# Side-chain choices in a minibinder against a YopX domain protein

## The starting design and how it sat

The starting design was a 73-residue minibinder of helices and strands, set against a YopX protein domain-containing protein. All structures and effects on binding described here are a computer model's estimates, presumably reasonable ones, and none was measured.

Target sequence: MTFDDGIVKIYRKVNEAGKGELPKPALSFKSWHYFSYGILGYGRFYEAKKLDEQLEDVINIERNRQIHIGDIVVLEDGTQCSINTIKHLNDEDGIGYTELALGHINEQFDFKD

Starting binder sequence: GLSFYRVRLTAKDDAVIERASPFMRGFMAPGRGEIKYRFGDATEEEALAYARDNVRKNGVSLDDFEVEVRRLN

The predicted pose of the binder on its target:
């Protein structure tokens, strides 16, 4: 398996609000990864998306056990995605990878510098 | 069937990388000046327009890049 479809960035949500203020979520950079799209048959992807309209995409990265549900994935076009599921798998050659099923989010978070 | 394209953009020189927004630079593989956009269901022309819009919002022009378009399916 190769990871040649681009780069994704993983962010952790943090609260920038001071004490007594309303929550102010922002994204703190966590890591970046080369990725590949996990569904090669785009017809199958589209049928899965019809069953789960919150599904944005499925991507694979080199195995990584530090990414958690609640992290935000940012794509090269700026799209921010939630993570619906994380699976740690091996390909047919025994190479470990992590599959991330990306979900739609309705809000746009600010980036923490 | 559905038509998906990958548009690979390679900066023609380092000045392009320096002009790109900090956000866009974070997606160019370190020091290589390369970024990739996937778009579909679309025509090739629509995929190129998508890539053009993305680089423009980041302060550079599609003409600043070597462009390769590949159908993914």
């Amino acid at each position: 398996m190769t990871f040649d479809d681009g780069i994704v960035k993983i962010y952790r949500k943090v609260n920038e609000a001071g004490k007594g203020e309303l929550p102010k979520p922002a994204l703190s950079f966590k890591s970046w990864h080369y990725f590949s799209y996990g569904i090669l048959g785009y017809g199958r992807f589209y049928e899965a998306k019809k069953l789960d309209e919150q599904l944005e995409d499925v991507i694979n990265i080199e195995r990584n056990r530090q990414i958690h549900i609640g992290d935000i994935v940012v794509l090269e076009d700026g799209t921010q995605c939630s993570i619906n599921t994380i699976k740690h798998l091996n390909d047919e050659d025994g190479i470990g990878y992590t599959e991330l099923a990306l979900g739609h989010i309705n809000e746009q978070f600010d980036f923490k510098d | 069937g559905l038509s998906f394209y990958r548009v690979r953009l390679t900066a023609k020189d380092d000045a392009v990388i320096e002009r790109a927004s900090p956000f866009m630079r974070g997606f160019m593989a370190p020091g290589r000046g390369e970024i990739k956009y996937r778009f579909g269901d679309a025509t090739e022309e629509e995929a190129l327009a998508y890539a053009r819009d993305n680089v423009r919002k980041n302060g550079v022009s599609l003409d600043d890049f070597e462009v390769e378009v590949r159908r993914l399916n």

The binder sat mostly against the target's strands and loops. From its helix 2, F23 lay against target V74, G78 and F111, while F27 nestled among target I7, V8, K9, V74, L75 and E76. Along binder strand 2, I35 and Y37 met target E76, K36 hydrogen-bonded to the backbone of target D4, and R38 formed a salt bridge with target D57. Binder R6, on strand 1, paired with target D5, and Y50 and N54, on helix 3, leaned on target D77.

Each trial changed the template, meaning the best binder design up to that point.

## Trial 1: F23I

The mutation F23I, in helix 2, was predicted to bind worse than the starting design. The phenylalanine had covered target V74, G78 and F111, whereas the variant could not be placed reliably. Isoleucine is also hydrophobic, but its shorter, branched shape probably could not cover the same surface as a flat ring.

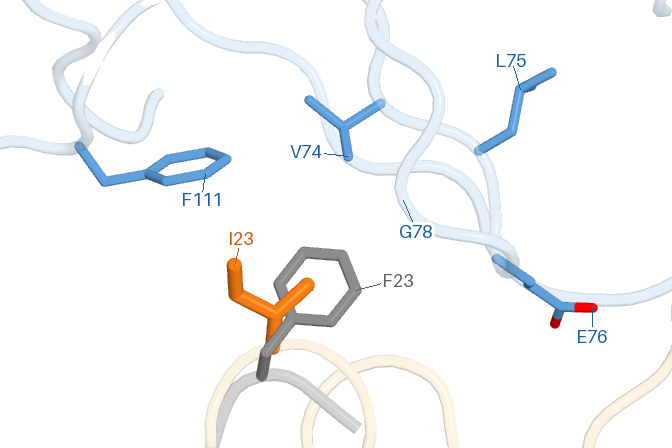
F23I near target V74, G78 and F111, with the old side chain in gray, the new one in orange and target residues in blue. These views use one predicted model apiece and draw its polar contacts as dashes; the text goes by what most predictions agree on, which may be fewer bonds.

## Trial 2: G26L

Also in helix 2, G26L was expected to reduce affinity sharply. The glycine had only grazed target I7 and K9, and with leucine the binding arrangement became uncertain. Glycine has no side chain, so its value here may have been the room it left for the helix to approach the target.

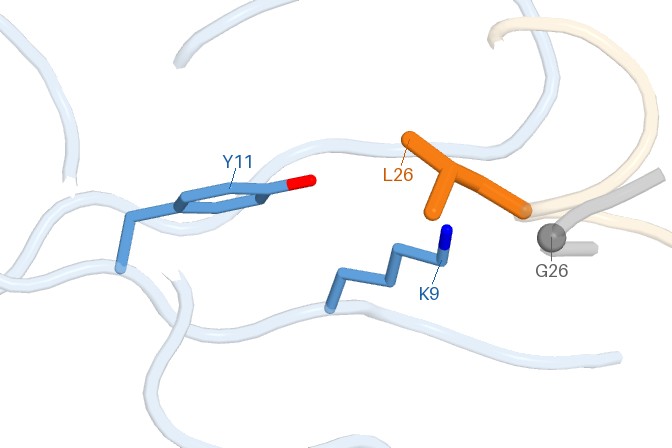
G26L laid onto the earlier design's pose, beside target K9 and Y11.

## Trial 3: Y50R

Y50R, in helix 3, left predicted affinity about the same, and the template was kept. The tyrosine had rested against target D77 and hydrogen-bonded to it, while the arginine made no lasting contact despite its complementary charge. That hydrogen bond apparently contributed little.

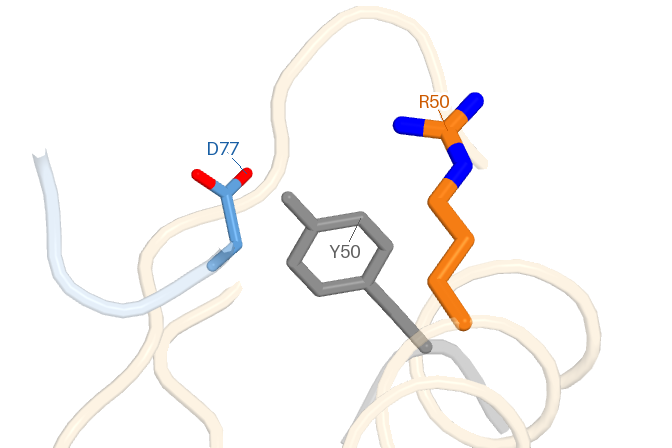
Y50R beside target D77.

## Trial 4: N54F

With N54F, one turn further along helix 3, the design was predicted to bind far worse. The asparagine had sat against target D77, and no dependable placement emerged for the variant. A bulky nonpolar ring was probably a poorer neighbor for that carboxylate than a small polar amide.

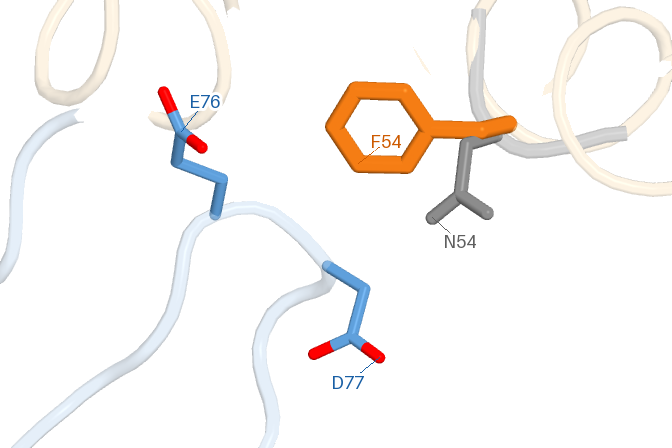
N54F superimposed on the earlier design's pose, with target E76 and D77.

## Trial 5: G40R

On strand 2, G40R was expected to enhance affinity. The glycine had made no consistent contact, but the arginine lay against target F45, hydrogen-bonded to the backbone of target E56 and formed salt bridges with target E56 and D57. A long, positively charged side chain plausibly suited this acidic patch.

Elsewhere, binder F4 and D41 gained contacts with target Y46, and binder R38 gained a hydrogen bond to the backbone of target I39. Binder L2 and L72 lost their contacts with target Y46 and Y42, respectively, and binder Y50 lost its hydrogen bond. The benefit may therefore have involved a wider adjustment. This variant became the template.

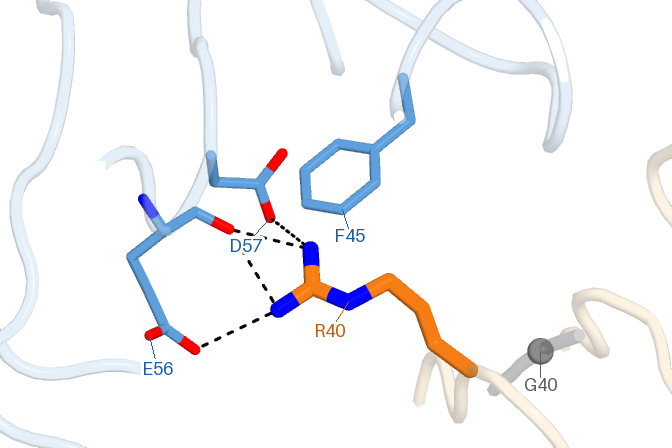
G40R with target F45, E56 and D57.

## Trial 6: G26K

The G26K variant was predicted to bind much worse than the new template. Where glycine had brushed target I7 and K9, lysine left the binder without a well-defined position. Repulsion from target K9 may have contributed, but uncharged leucine had also fared badly, so lack of space was the simpler inference for both.

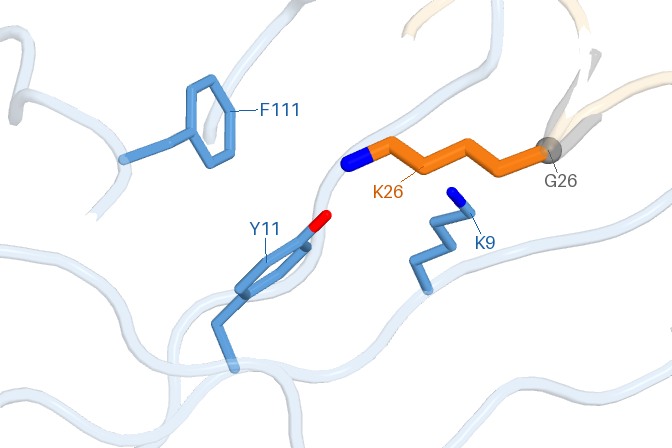
G26K laid onto the earlier design's pose, near target K9, Y11 and F111.

## Trial 7: Y37K

A large loss of affinity was predicted for Y37K, on binder strand 2. The tyrosine had lain against target E76 and D77, and the variant gave no trustworthy model of the complex. Although lysine might seem a natural partner for acidic residues, the broad ring evidently offered something that charge could not replace, perhaps a close fit to the loop.

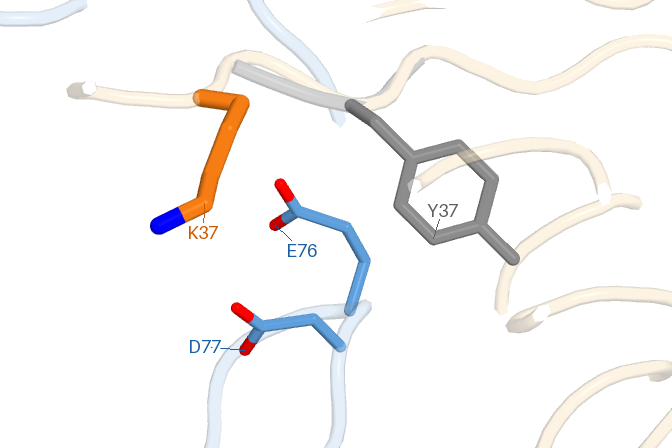
Binder Y37K overlaid on the earlier design's pose, beside target E76 and D77.

## Trial 8: F23I

F23I, now made in the template carrying R40, was expected to reduce affinity greatly. Here the ring had contacted target V74 and G78, and isoleucine again left the binder's placement unresolved. The arginine on strand 2 did not appear to make this ring dispensable.

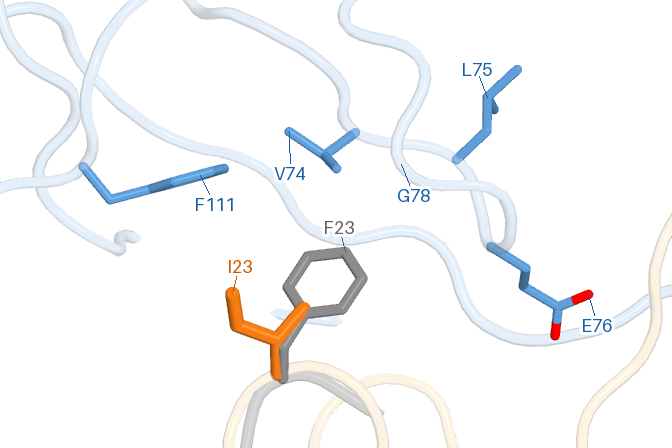
F23I with target V74, L75, E76, G78 and F111.

## Trial 9: R6Y

On strand 1, R6Y gave a design predicted to bind far worse. The arginine had formed a salt bridge with target D5, which a neutral tyrosine cannot do. Loss of that pairing was a likely cause, though the variant's position was too uncertain to show its contacts.

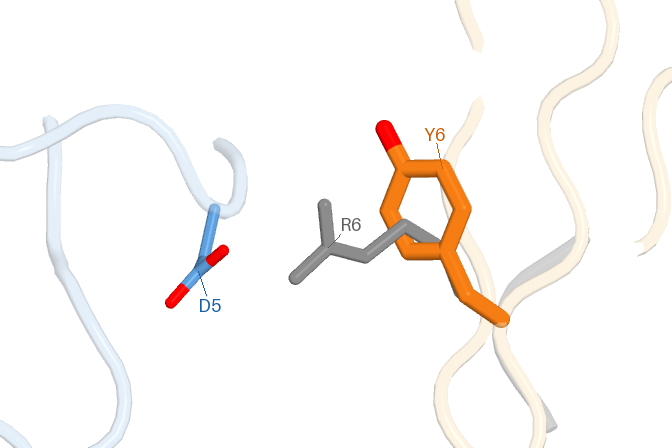
R6Y laid onto the earlier design's pose, next to target D5.

## Trial 10: M28Y

M28Y, in the loop after helix 2, was expected to reduce affinity severely. The methionine had only skimmed target I7, and the variant had no clear binding arrangement. These contacts did not explain so large an effect.

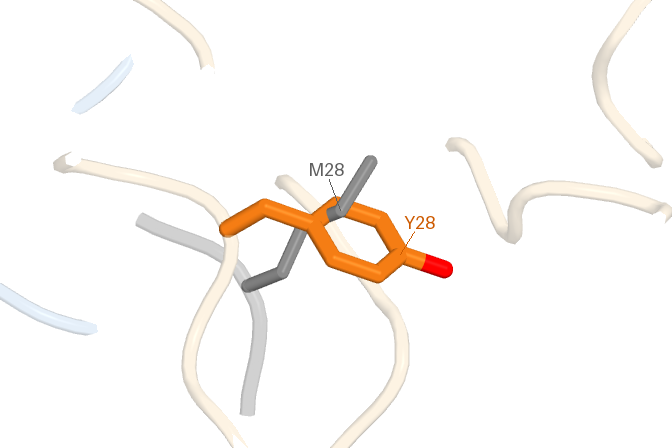
M28Y, with no target residue close enough to be drawn.

## Trial 11: A29R

At the next loop position, A29R was predicted to bind better. In the template, alanine had made only glancing contact with target I7, whereas arginine rested against target Y34. Arginine can lie favorably along an aromatic ring, which may explain the gain even though binder R40 lost its salt bridge with target D57. A29R was carried forward alongside G40R.

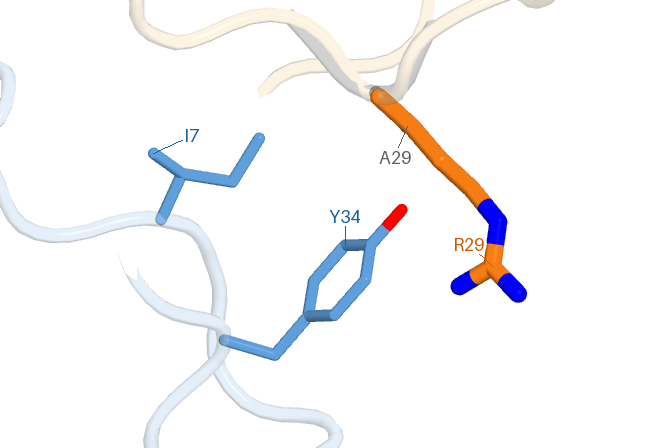
A29R with target I7 and Y34.

## Trial 12: N54W

Against this updated template, N54W in helix 3 was predicted to bind far worse. Asparagine had fitted against target D77, but tryptophan made only faint contact with target E76 and D77. Binder Y37 also lost its contact with target D77, while binder Y50 gained one and binder R38 gained a backbone hydrogen bond to target Y37. Together with N54F, this suggested that large aromatic groups at position 54 disturbed the fit around the acidic loop.

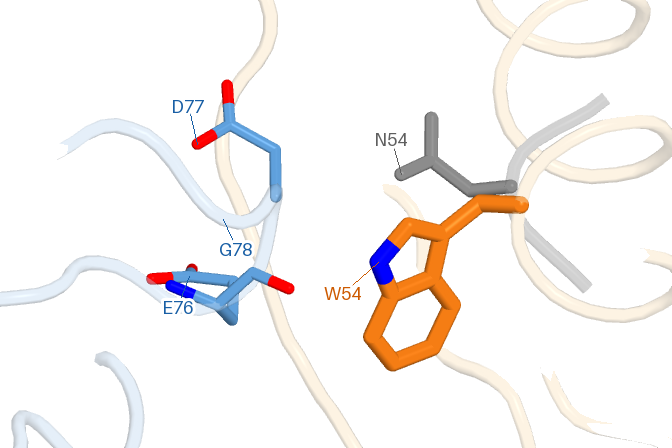
N54W beside target E76, D77 and G78.

## Trial 13: D41W

The strand 2 mutation D41W was expected to reduce affinity. The aspartate had touched target Y46 and hydrogen-bonded to it, and the tryptophan lay against target F45 and Y46 without that bond. Meanwhile, binder F4 lost contact with target G41, and binder R38 lost its hydrogen bond to the backbone of target I39. Accommodating the large ring may have cost more than its contacts returned.

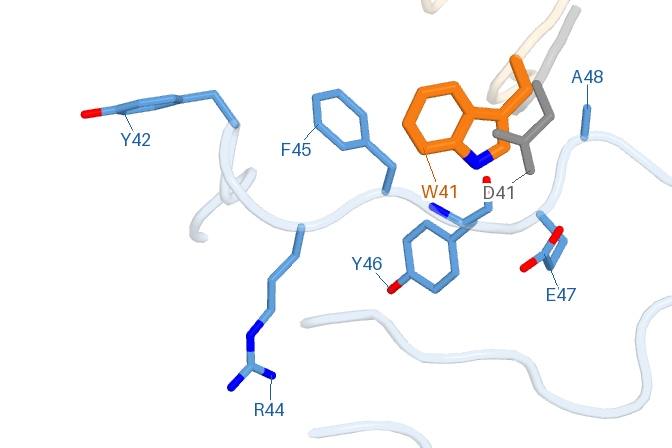
D41W among target residues including Y42, F45 and Y46.

## Trial 14: F27T

Predicted affinity fell steeply with F27T, in helix 2. The phenylalanine had spanned target I7, K9, V74, L75 and E76, and the threonine variant could not be seated with any certainty. A small polar side chain presumably left this largely hydrophobic site unfilled, and threonine also tends to be less favorable in helices.

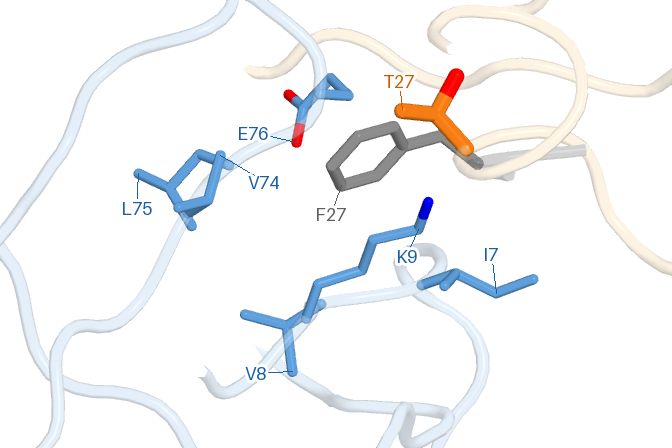
F27T superimposed on the earlier design's pose, with target I7, V8, K9, V74, L75 and E76.

## Trial 15: R38V

With R38V on strand 2, the design was predicted to bind much worse. The arginine had lain against target Y37, paired with target D57 and hydrogen-bonded to the backbone of target I39, while its own backbone bonded to target E76. No reliable arrangement was found for the variant. Valine suits strands, but it lacks the reach and charge that this position seemed to need.

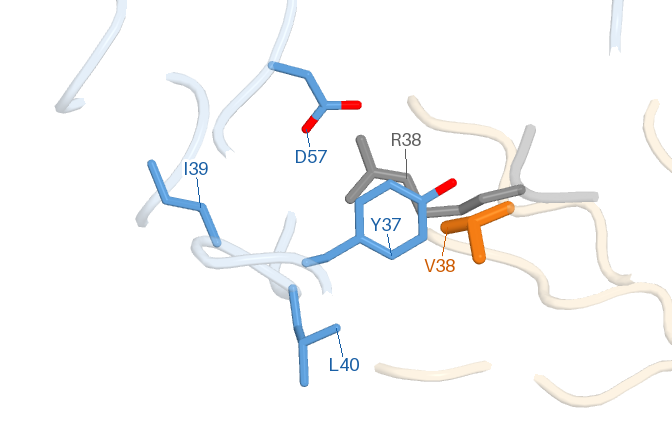
R38V laid onto the earlier design's pose, near target Y37, I39, L40 and D57.

## Trial 16: D41A

D41A, on strand 2, was expected to enhance affinity, and it was kept. The aspartate's contact and hydrogen bond with target Y46 disappeared, and alanine made no persistent contact in their place. Binder F4 also lost contact with target Y42 and Y46, and binder R38 lost its bond to target I39.

These losses did not explain the improvement. However, the same hydrogen bonds had vanished with D41W, so bulk was the likelier problem in that trial. Alanine may have helped by removing a negative charge near an acidic target without adding size.

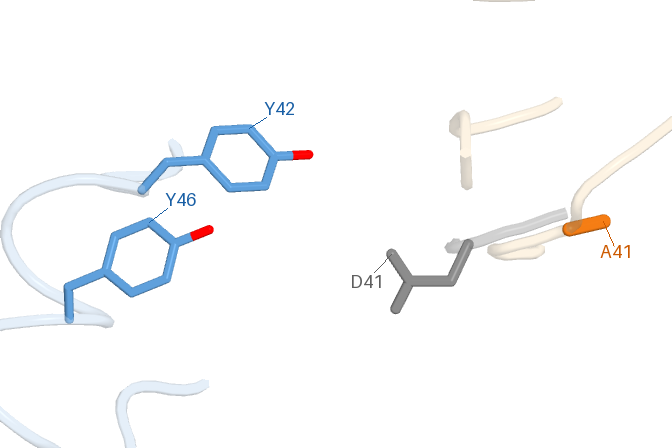
D41A with target Y42 and Y46.

## The resulting design

The best design overall combined A29R, G40R and D41A, and it was predicted to bind far better than the start.

Final binder sequence: GLSFYRVRLTAKDDAVIERASPFMRGFMRPGRGEIKYRFRAATEEEALAYARDNVRKNGVSLDDFEVEVRRLN

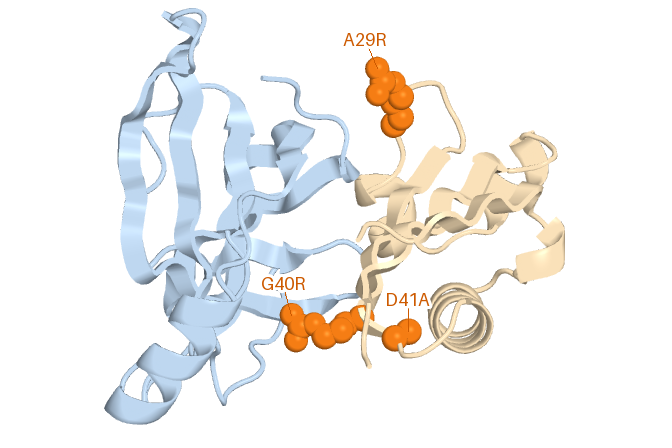
The whole final complex, with the target in pale blue, the binder in pale orange and the side chains that differ from the start as orange spheres.

## What this target wants from a binder

The predictions favored aromatic rings at binder positions 23, 27 and 37: F23 over target V74 and G78, F27 between the target strands bearing I7 and V74, and Y37 against target E76 and D77. They also favored arginines at binder positions 6 and 38, paired with target D5 and D57. Binder P30, I35 and K36 contacted the target in the final model but were never varied.

Around this core, the predictions preferred arginine at binder positions 29 and 40 and alanine at 41. None of these was among the final model's steady contacts, so the reasons for their benefit remained tentative.

The changes to avoid, judging by predicted affinity, were replacing the core rings or arginines, putting a long side chain in place of binder G26, and introducing large aromatic groups at binder positions 28, 41 or 54. Positive charge near an acidic residue was not enough by itself, since it made no clear difference at binder position 50 and could not replace the ring at 37.